# Substitution trials on a nanobody against a Thermocladium HEPN domain-containing protein

Target, HEPN domain-containing protein from Thermocladium (possibly a single domain): MVRCELEYVNAVRSKIGFDVPPIEEEGTMDEENCFAYAGIYLLGDIYVVYMKDEERVCIEEASTIDEAREVAKRFVKSIC

Starting nanobody, numbered sequentially along the chain: EVQLVESGGGLVQAGGSLRLSCVASGITYFHYEHAWYRQPPGNERDWVATIVGGRTAYADSVKGRFTVSRDNAKNTLYLQMNSLEPEDTATYYCWDFFQRIWGQGTLVTVSS

The two are predicted to dock like this:
């Protein structure tokens, strides 16, 4: 389930740690083309996919790393 | 290379105000996540505020008193701090999520 409410996203980020690096990440960083980012984090025994573009930040939970990768890949493709 | 430089810290009495600045060099980005953290003496860094895509979020301890903003033309991040309390005493750092870098910090001391 995708959640894009900033307070919810920040609450989840706080549980992970704002300064904790993702286990995997992808996206584009070229302002001339587009900006999209997805990072996969581990929180307990679930995966959290942190996603952002120019307008929003969203989180989606996944049960497996493969599911998380698919979520991340789909998000970045949908923007770029 | 990419650098972040904080400034604007100093000594201020309780109830006072300060505005911190963080100037970024070496990159141009206004869509990325930036944050302010603070490290009180003898403690770990605590999150203060985040700005991403024009949206903001704040730690409960500063909500209503601090405001984060960004001037993309100047590559500068701001933290407006009002109604300062002695517990706000800390070294304040800006943080760039994408580059995973910190500035050198700027010390804020709030006296009673």
């Amino acid at each position: 389930m995708v959640r894009c409410e900033l307070e919810y996203v920040n609450a989840v980020r706080s549980k992970i740690g704002f300064d904790v690096p993702p286990i995997e990440e992808e996206g584009t960083m070229d302002e001339e083309n587009c900006f999209a980012y997805a990072g996969i984090y581990l929180l307990g025994d679930i995966y959290v996919v942190y996603m952002k573009d120019e307008e929003r930040v969203c989180i989606e939970e996944a049960s497996t790393i493969d599911e998380a990768r698919e979520v991340a890949k789909r998000f970045v493709k949908s923007i770029c | 290379e990419v650098q972040l430089v904080e400034s604007g810290g100093g000594l201020v009495q309780a109830g006072g105000s300060l505005r911190l600045s963080c100037v970024a060099s070496g990159i141009t980005y206004f869509h990325y996540e930036h944050a302010w953290y603070r490290q009180p003496p003898g403690n770990e860094r605590d999150w203060v505020a985040t700005i991403v895509g024009g949206r903001t979020a704040y730690a409960d301890s500063v909500k209503g008193r601090f405001t984060v903003s960004r001037d993309n033309a100047k590559n500068t991040l701001y933290l407006q701090m009002n109604s300062l309390e002695p517990e706000d005493t800390a070294t304040y750092y800006c943080w760039d999520f994408f580059q995973r870098i910190w500035g050198q910090g700027t010390l804020v001391t709030v006296s009673s």

All structures and outcomes were computed rather than measured, with each effect judged by comparing predicted interfaces.

## Trial 1

The binder's CDR1 loop received glutamate in place of Thr28, isoleucine in place of Phe30 and phenylalanine in place of Tyr32. The starting design had no reliable pose, so its contacts were unknown. This variant was predicted to bind the target worse. It could not be placed reliably either, leaving the loss unexplained.

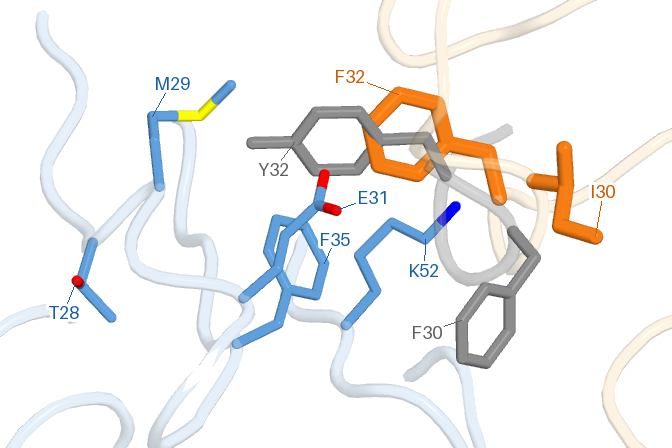
Binder Phe32 and Ile30 (orange) in place of tyrosine and phenylalanine (gray), with target Met29, Glu31 and Phe35 (blue). These views use one predicted model apiece and draw its polar contacts as dashes; a bond that most other predictions lack is treated as absent in the text.

## Trial 2

The substitutions were aspartate in place of Glu33, aspartate in place of Gly53 and leucine in place of Ala57. In the computational screen, they were predicted to weaken binding. The pose remained too uncertain to suggest why.

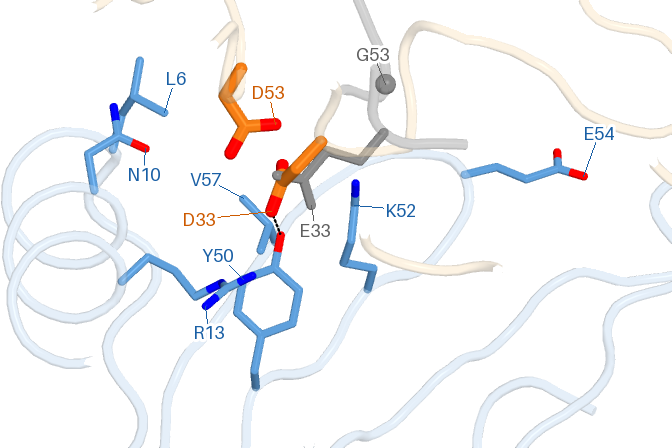
Binder Asp33 and Asp53 in place of glutamate and glycine, with target Arg13, Tyr50 and Lys52.

## Trial 3

This trial combined glutamine in place of Glu33, serine in place of Arg55 and histidine in place of Phe97. The prediction: a worse binder, again without dependable contacts to interpret.

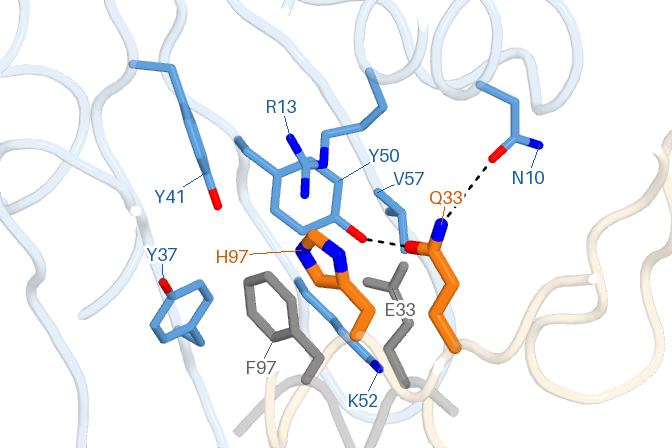
Binder His97 and Gln33 in place of phenylalanine and glutamate, with target Asn10, Arg13 and Tyr50.

## Trial 4

The binder took tyrosine in place of Val52 in CDR2 and aspartate in place of Phe98 in CDR3. Predicted binding was essentially undisturbed, and neither was kept. A defined pose did emerge: Tyr52 lay against target Lys52, Glu55, Arg56 and Val57 and hydrogen-bonded to the backbone of Asp53 and Arg56. Binder Asp98 formed a salt bridge with target Lys52. Plausible contacts alone thus did not guarantee a gain.

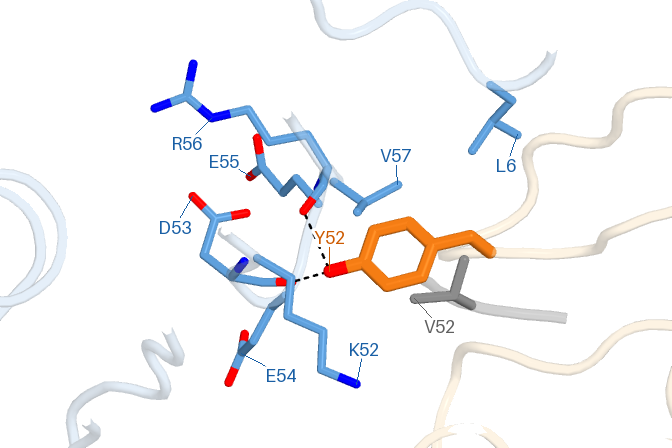
Tyrosine in place of binder Val52, with target Lys52, Asp53, Arg56 and Val57.

## Trial 5

Ring side chains were exchanged, with tryptophan in place of Tyr29, histidine in place of Phe30 and tryptophan in place of Phe98. As far as modelled binding went, the set was neutral. No trustworthy pose emerged.

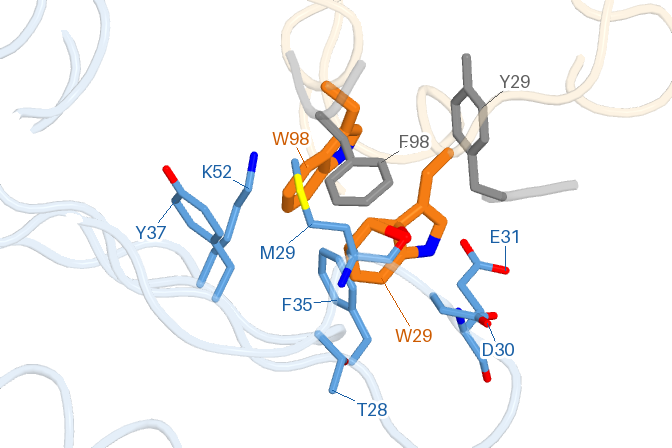
Tryptophan in place of binder Phe98 and Tyr29, with target Met29, Phe35 and Lys52.

## Trial 6

CDR2 received lysine in place of Arg55, preserving the positive charge, and isoleucine in place of Thr56, removing a hydroxyl. Computed binding strength seemed level with that of the parent sequence, and the binder's placement stayed unresolved.

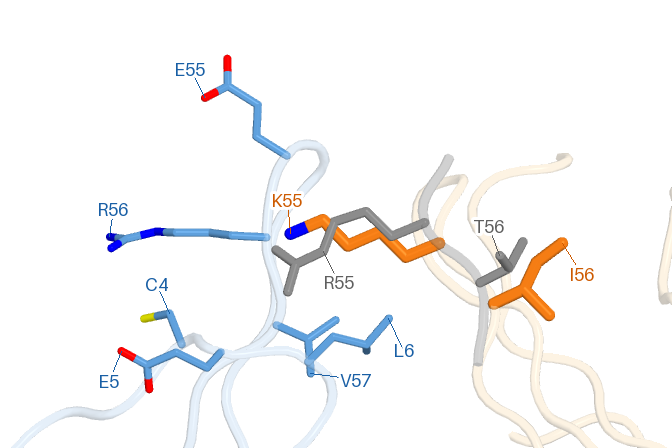
Binder Lys55 and Ile56 in place of arginine and threonine, with target Leu6, Glu55 and Arg56.

## Trial 7

The variant carried asparagine in place of Thr28, aspartate in place of His31 and phenylalanine in place of Arg55. Its interface with the target was predicted to be worse, though the geometry was too doubtful to implicate any one substitution.

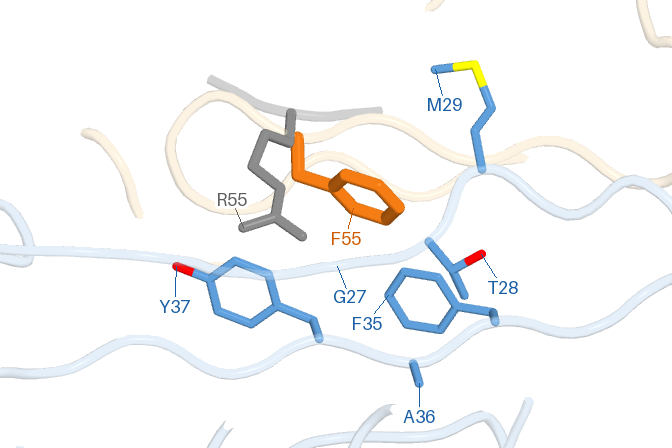
Phenylalanine in place of binder Arg55, with the old binder overlaid on the new pose beside target Met29, Phe35 and Tyr37.

## Trial 8

The substitutions were asparagine in place of Thr50, valine in place of Ala57 and lysine in place of Phe97. The screen predicted weaker binding and offered no reliable structure to explain it.

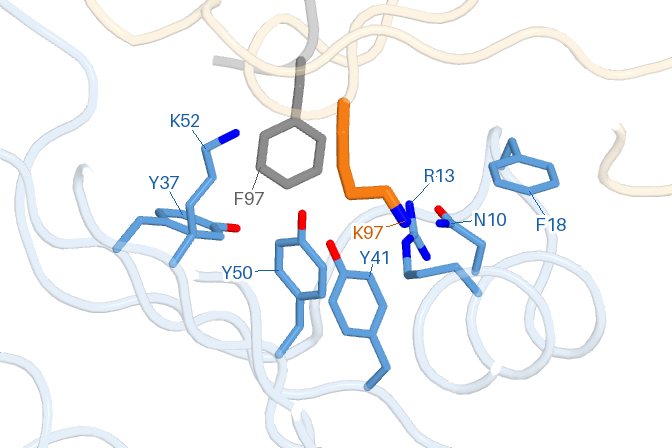
Lysine in place of binder Phe97, with target Asn10, Arg13 and Phe18.

## Trial 9

Histidine in place of Arg55 was paired with alanine in place of Phe98. The computed result: a worse binder. Its contacts were uncertain, and the starting design remained the parent sequence.

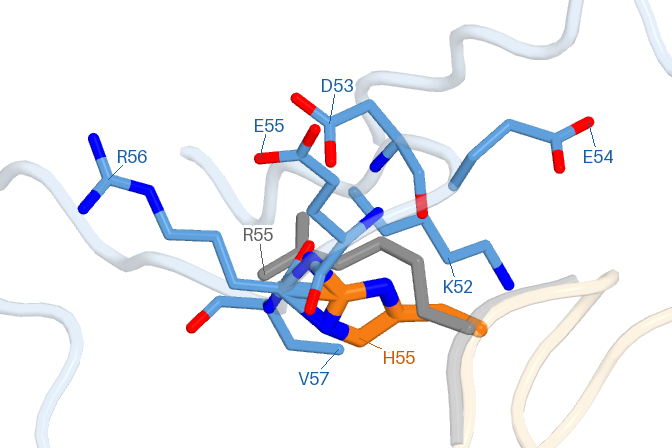
Histidine in place of binder Arg55, with the old binder overlaid on the new pose beside target Glu54, Glu55 and Arg56.

## Trial 10

Glutamine in place of Arg55 was paired with aspartate in place of Phe98. With these substitutions the predicted interaction was reinforced, and the variant became the parent sequence.

Binder Gln55 only grazed target Cys4, Leu6, Glu55 and Arg56, while binder Asp98 formed a salt bridge with target Lys52. That bridge had also appeared in trial 4 without a gain, so its value probably depended on context. Removing a positive charge near target Arg56 may have contributed, although other uncharged residues at binder position 55 had appeared in poorer variants.

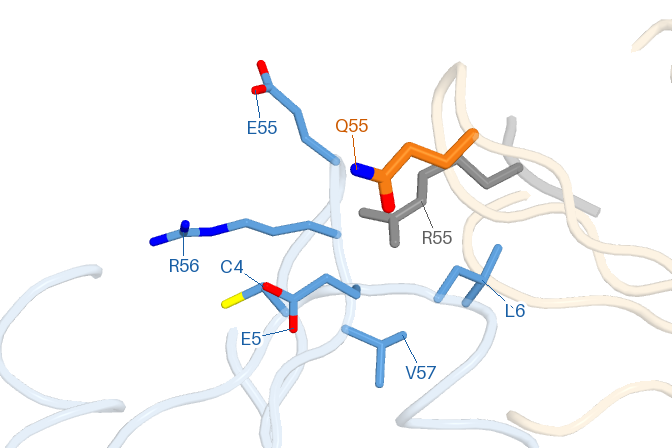
Glutamine in place of binder Arg55, with target Cys4, Leu6, Glu55 and Arg56.

## Trial 11

CDR1 received lysine in place of Tyr29, which had brushed target Met29 and Glu31, and tyrosine in place of His31, which had just reached target Glu31. For predicted binding the pair was neutral, and it was not kept. Lys29 rested against target Met29, and Tyr31 against target Met29 and Phe35, suggesting that closer packing here was worth little.

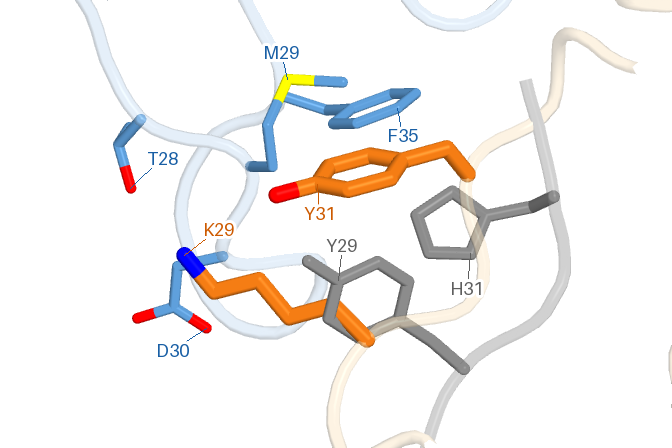
Binder Tyr31 and Lys29 in place of histidine and tyrosine, with the old binder overlaid on the new pose beside target Met29 and Phe35.

## Trial 12

The binder took glutamine in place of Glu33 and asparagine in place of Thr56. Glu33 had formed salt bridges with target Arg13 and Lys52, hydrogen-bonded to Tyr50 and touched Val57. Binder Thr56 had skimmed target Leu6.

Predicted binding strength seemed lower than for the parent sequence, and the pose became uncertain. Losing the salt bridges with nothing to compensate may have mattered, but the substitutions were not tested separately.

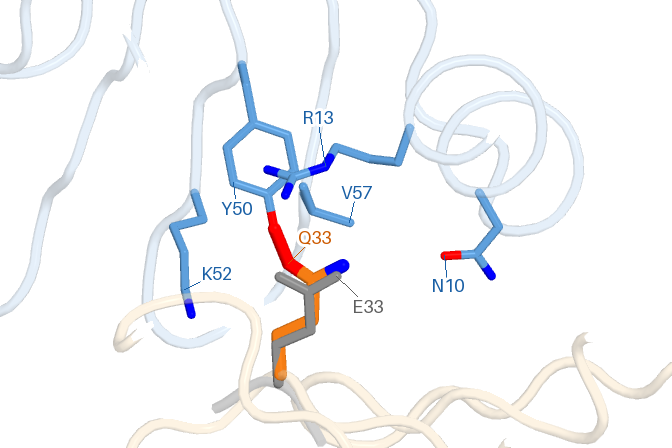
Glutamine in place of binder Glu33, with target Arg13, Tyr50 and Lys52.

## Trial 13

The substitutions were leucine in place of Tyr32, which had lain against target Glu31, Phe35 and Glu54, and asparagine in place of Arg100, which had lightly contacted target Pro21, Pro22 and Tyr41. This variant was predicted to bind worse. It had no dependable pose, so the cause stayed unclear.

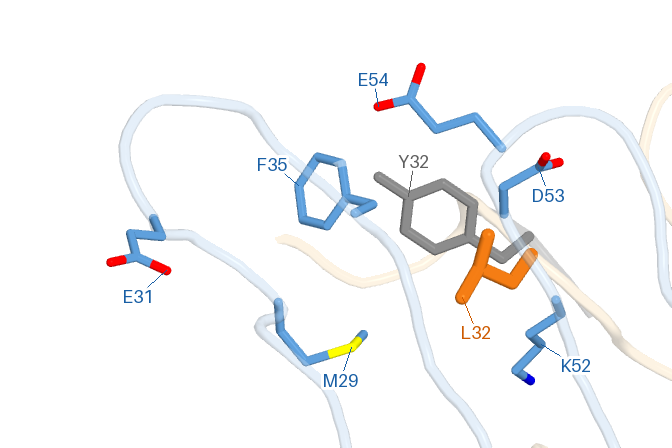
Leucine in place of binder Tyr32, with target Glu31, Phe35 and Glu54.

## Trial 14

This trial combined leucine in place of Glu33, tyrosine in place of Val52 and tyrosine in place of Phe97. Glu33 had bridged target Arg13 and Lys52; Val52 had touched target Leu6, Arg56 and Val57; and Phe97 had leaned on target Arg13. The prediction: a far better binder, which became the parent sequence.

Leu33 packed against target Tyr50. Tyr52 spread across target Lys52, Glu55, Arg56 and Val57 and hydrogen-bonded to the Asp53 backbone. Tyr97 stayed against target Arg13, adding a backbone hydrogen bond to it and hydrogen bonds to Asn10 and Ser14. Binder His31, Trp47 and Asp98 gained hydrogen bonds to target Lys52, Asn10 and Tyr50, respectively.

Broader packing and new hydrogen bonds plausibly outweighed the lost salt bridges. No single substitution could be credited, and Tyr52 had brought no gain in the trial 4 combination.

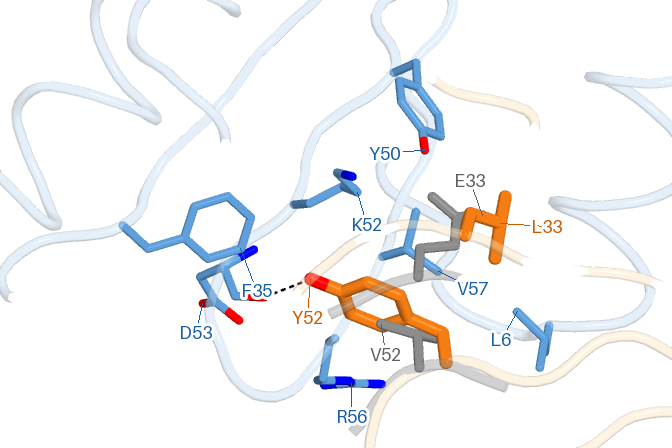
Binder Tyr52 and Leu33 in place of valine and glutamate, with target Tyr50, Lys52, Asp53 and Val57.

## Trial 15

The variant carried isoleucine in place of His31, which had engaged target Phe35 and Lys52, and tryptophan in place of Tyr97, which had contacted target Asn10, Arg13 and Ser14. These changes severely undermined the modelled interaction.

The pose shifted, and Ile31 made no lasting contact. Trp97 lay against target Arg13, Tyr41 and Tyr50, while binder Leu33 lost its packing, and Asp98 its hydrogen bond, with that same Tyr50. The bulkier ring may have displaced the binder, at a cost that a new salt bridge from binder Asp96 to target Lys52 did not repay.

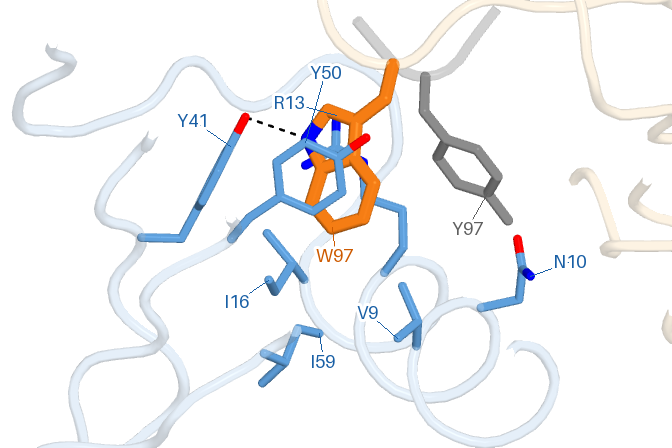
Tryptophan in place of binder Tyr97, with target Asn10, Arg13, Tyr41 and Tyr50.

## Trial 16

The binder took glycine in place of Tyr32, phenylalanine in place of Trp95 and phenylalanine in place of Tyr97. Tyr32 had contacted target Met29 and Asp30, Trp95 had rested on target Phe18, and Tyr97 had hydrogen-bonded to target Asn10 and Ser14. For predicted binding the set was beneficial, and it was carried forward.

Gly32 scarcely reached target Lys52. Both phenylalanines packed against target Phe18, and Phe97 stayed against target Asn10 and Arg13. Binder Tyr37 gained a hydrogen bond to target Asn10, while binder Trp47 and Tyr52 reached target Glu7 and Leu6, respectively. Smaller side chains may have let the binder settle closer, and the hydroxyl at position 97 appeared dispensable here.

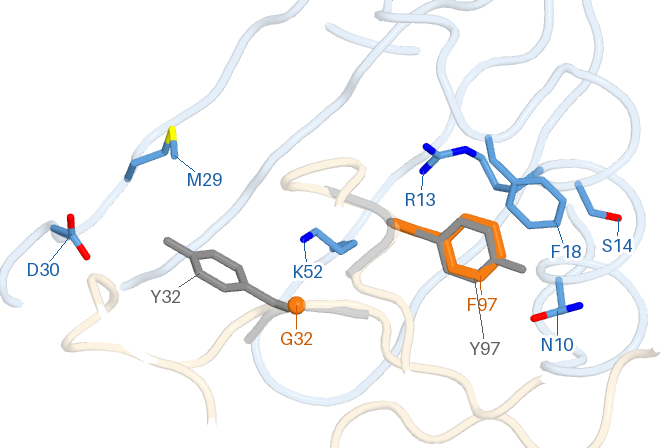
Binder Phe97 and Gly32 in place of tyrosines, with target Asn10, Arg13, Phe18 and Met29.

## Trial 17

CDR2 received glutamate in place of Tyr52, which had contacted target Leu6 and much of the Lys52 to Val57 stretch, and methionine in place of Ala57, which had touched target Leu6 and Glu7. Computed binding strength seemed far lower than for the parent sequence.

Met57 kept the same partners, but Glu52 reached only target Arg56 and Val57. Binder His31 and Tyr37 lost their hydrogen bonds to target Glu54 and Asn10, respectively. Trading a broad ring for a negative charge beside an acidic loop was a likely cause, though crowding by methionine could not be excluded.

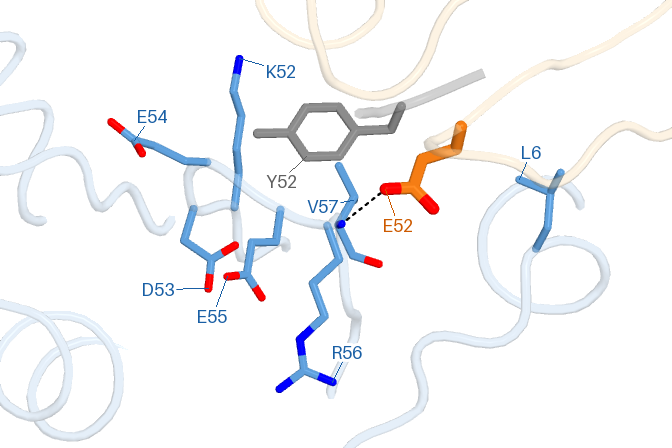
Glutamate in place of binder Tyr52, with target Leu6 and Lys52 through Val57.

## Trial 18

The substitutions were arginine in place of His31, which had contacted target Phe35, Lys52 and Glu54, and glutamate in place of Leu33, which had sat against target Tyr50. The resulting interface was predicted to bind far worse.

Arg31 formed a salt bridge with target Glu54, and Glu33 regained its bridges to target Arg13 and Lys52. However, binder Tyr37, Trp47 and Tyr52 lost contacts with target Asn10, Glu7 and Leu6, respectively. Charged groups must shed water to pair, and the new bridges may not have covered both that cost and the looser fit along the helix.

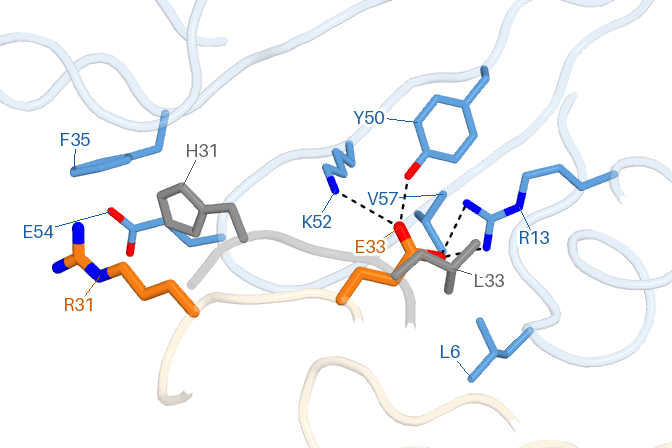
Binder Glu33 and Arg31 in place of leucine and histidine, with target Arg13, Tyr50, Lys52 and Glu54.

## Final design and target preferences

The best design came from trial 16 and was predicted to bind far better than the start, with a confidently modelled interface. It carried the substituted residues Gly32, Leu33, Tyr52, Gln55, Phe95 and Asp98.

Final sequence: EVQLVESGGGLVQAGGSLRLSCVASGITYFHGLHAWYRQPPGNERDWVATIYGGQTAYADSVKGRFTVSRDNAKNTLYLQMNSLEPEDTATYYCFDFDQRIWGQGTLVTVSS

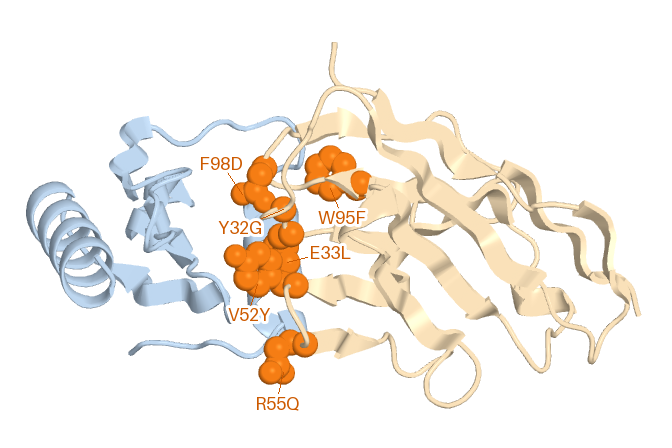
The whole final complex, with the target pale blue, the binder pale orange and side chains that differ from the start as orange spheres.

The predictions favored aromatic packing supported by a few polar contacts, although every substitution was judged in combination. On the binder, this meant tyrosine at 52 to cover the target's Lys52 to Val57 stretch, and phenylalanines at 95 and 97 to meet target Phe18 and the nearby helix. It also meant leucine at 33 against target Tyr50, aspartate at 98 pairing with target Lys52, and histidine at 31 beside target Phe35 and Glu54.

In the favored pose, binder Tyr37, Trp47 and Thr50 hydrogen-bonded to target Asn10, and binder Gln55 and Ala57 lay against target Leu6. Binder Arg100 and Trp102 covered the target loop from Phe18 to Pro21.

The predictions disfavored combinations that put glutamate at 52, put tryptophan, histidine or lysine at 97, or returned glutamate to 33 alongside arginine at 31. Extra salt bridges did not improve predicted binding when they came at the expense of the established packing and hydrogen bonds.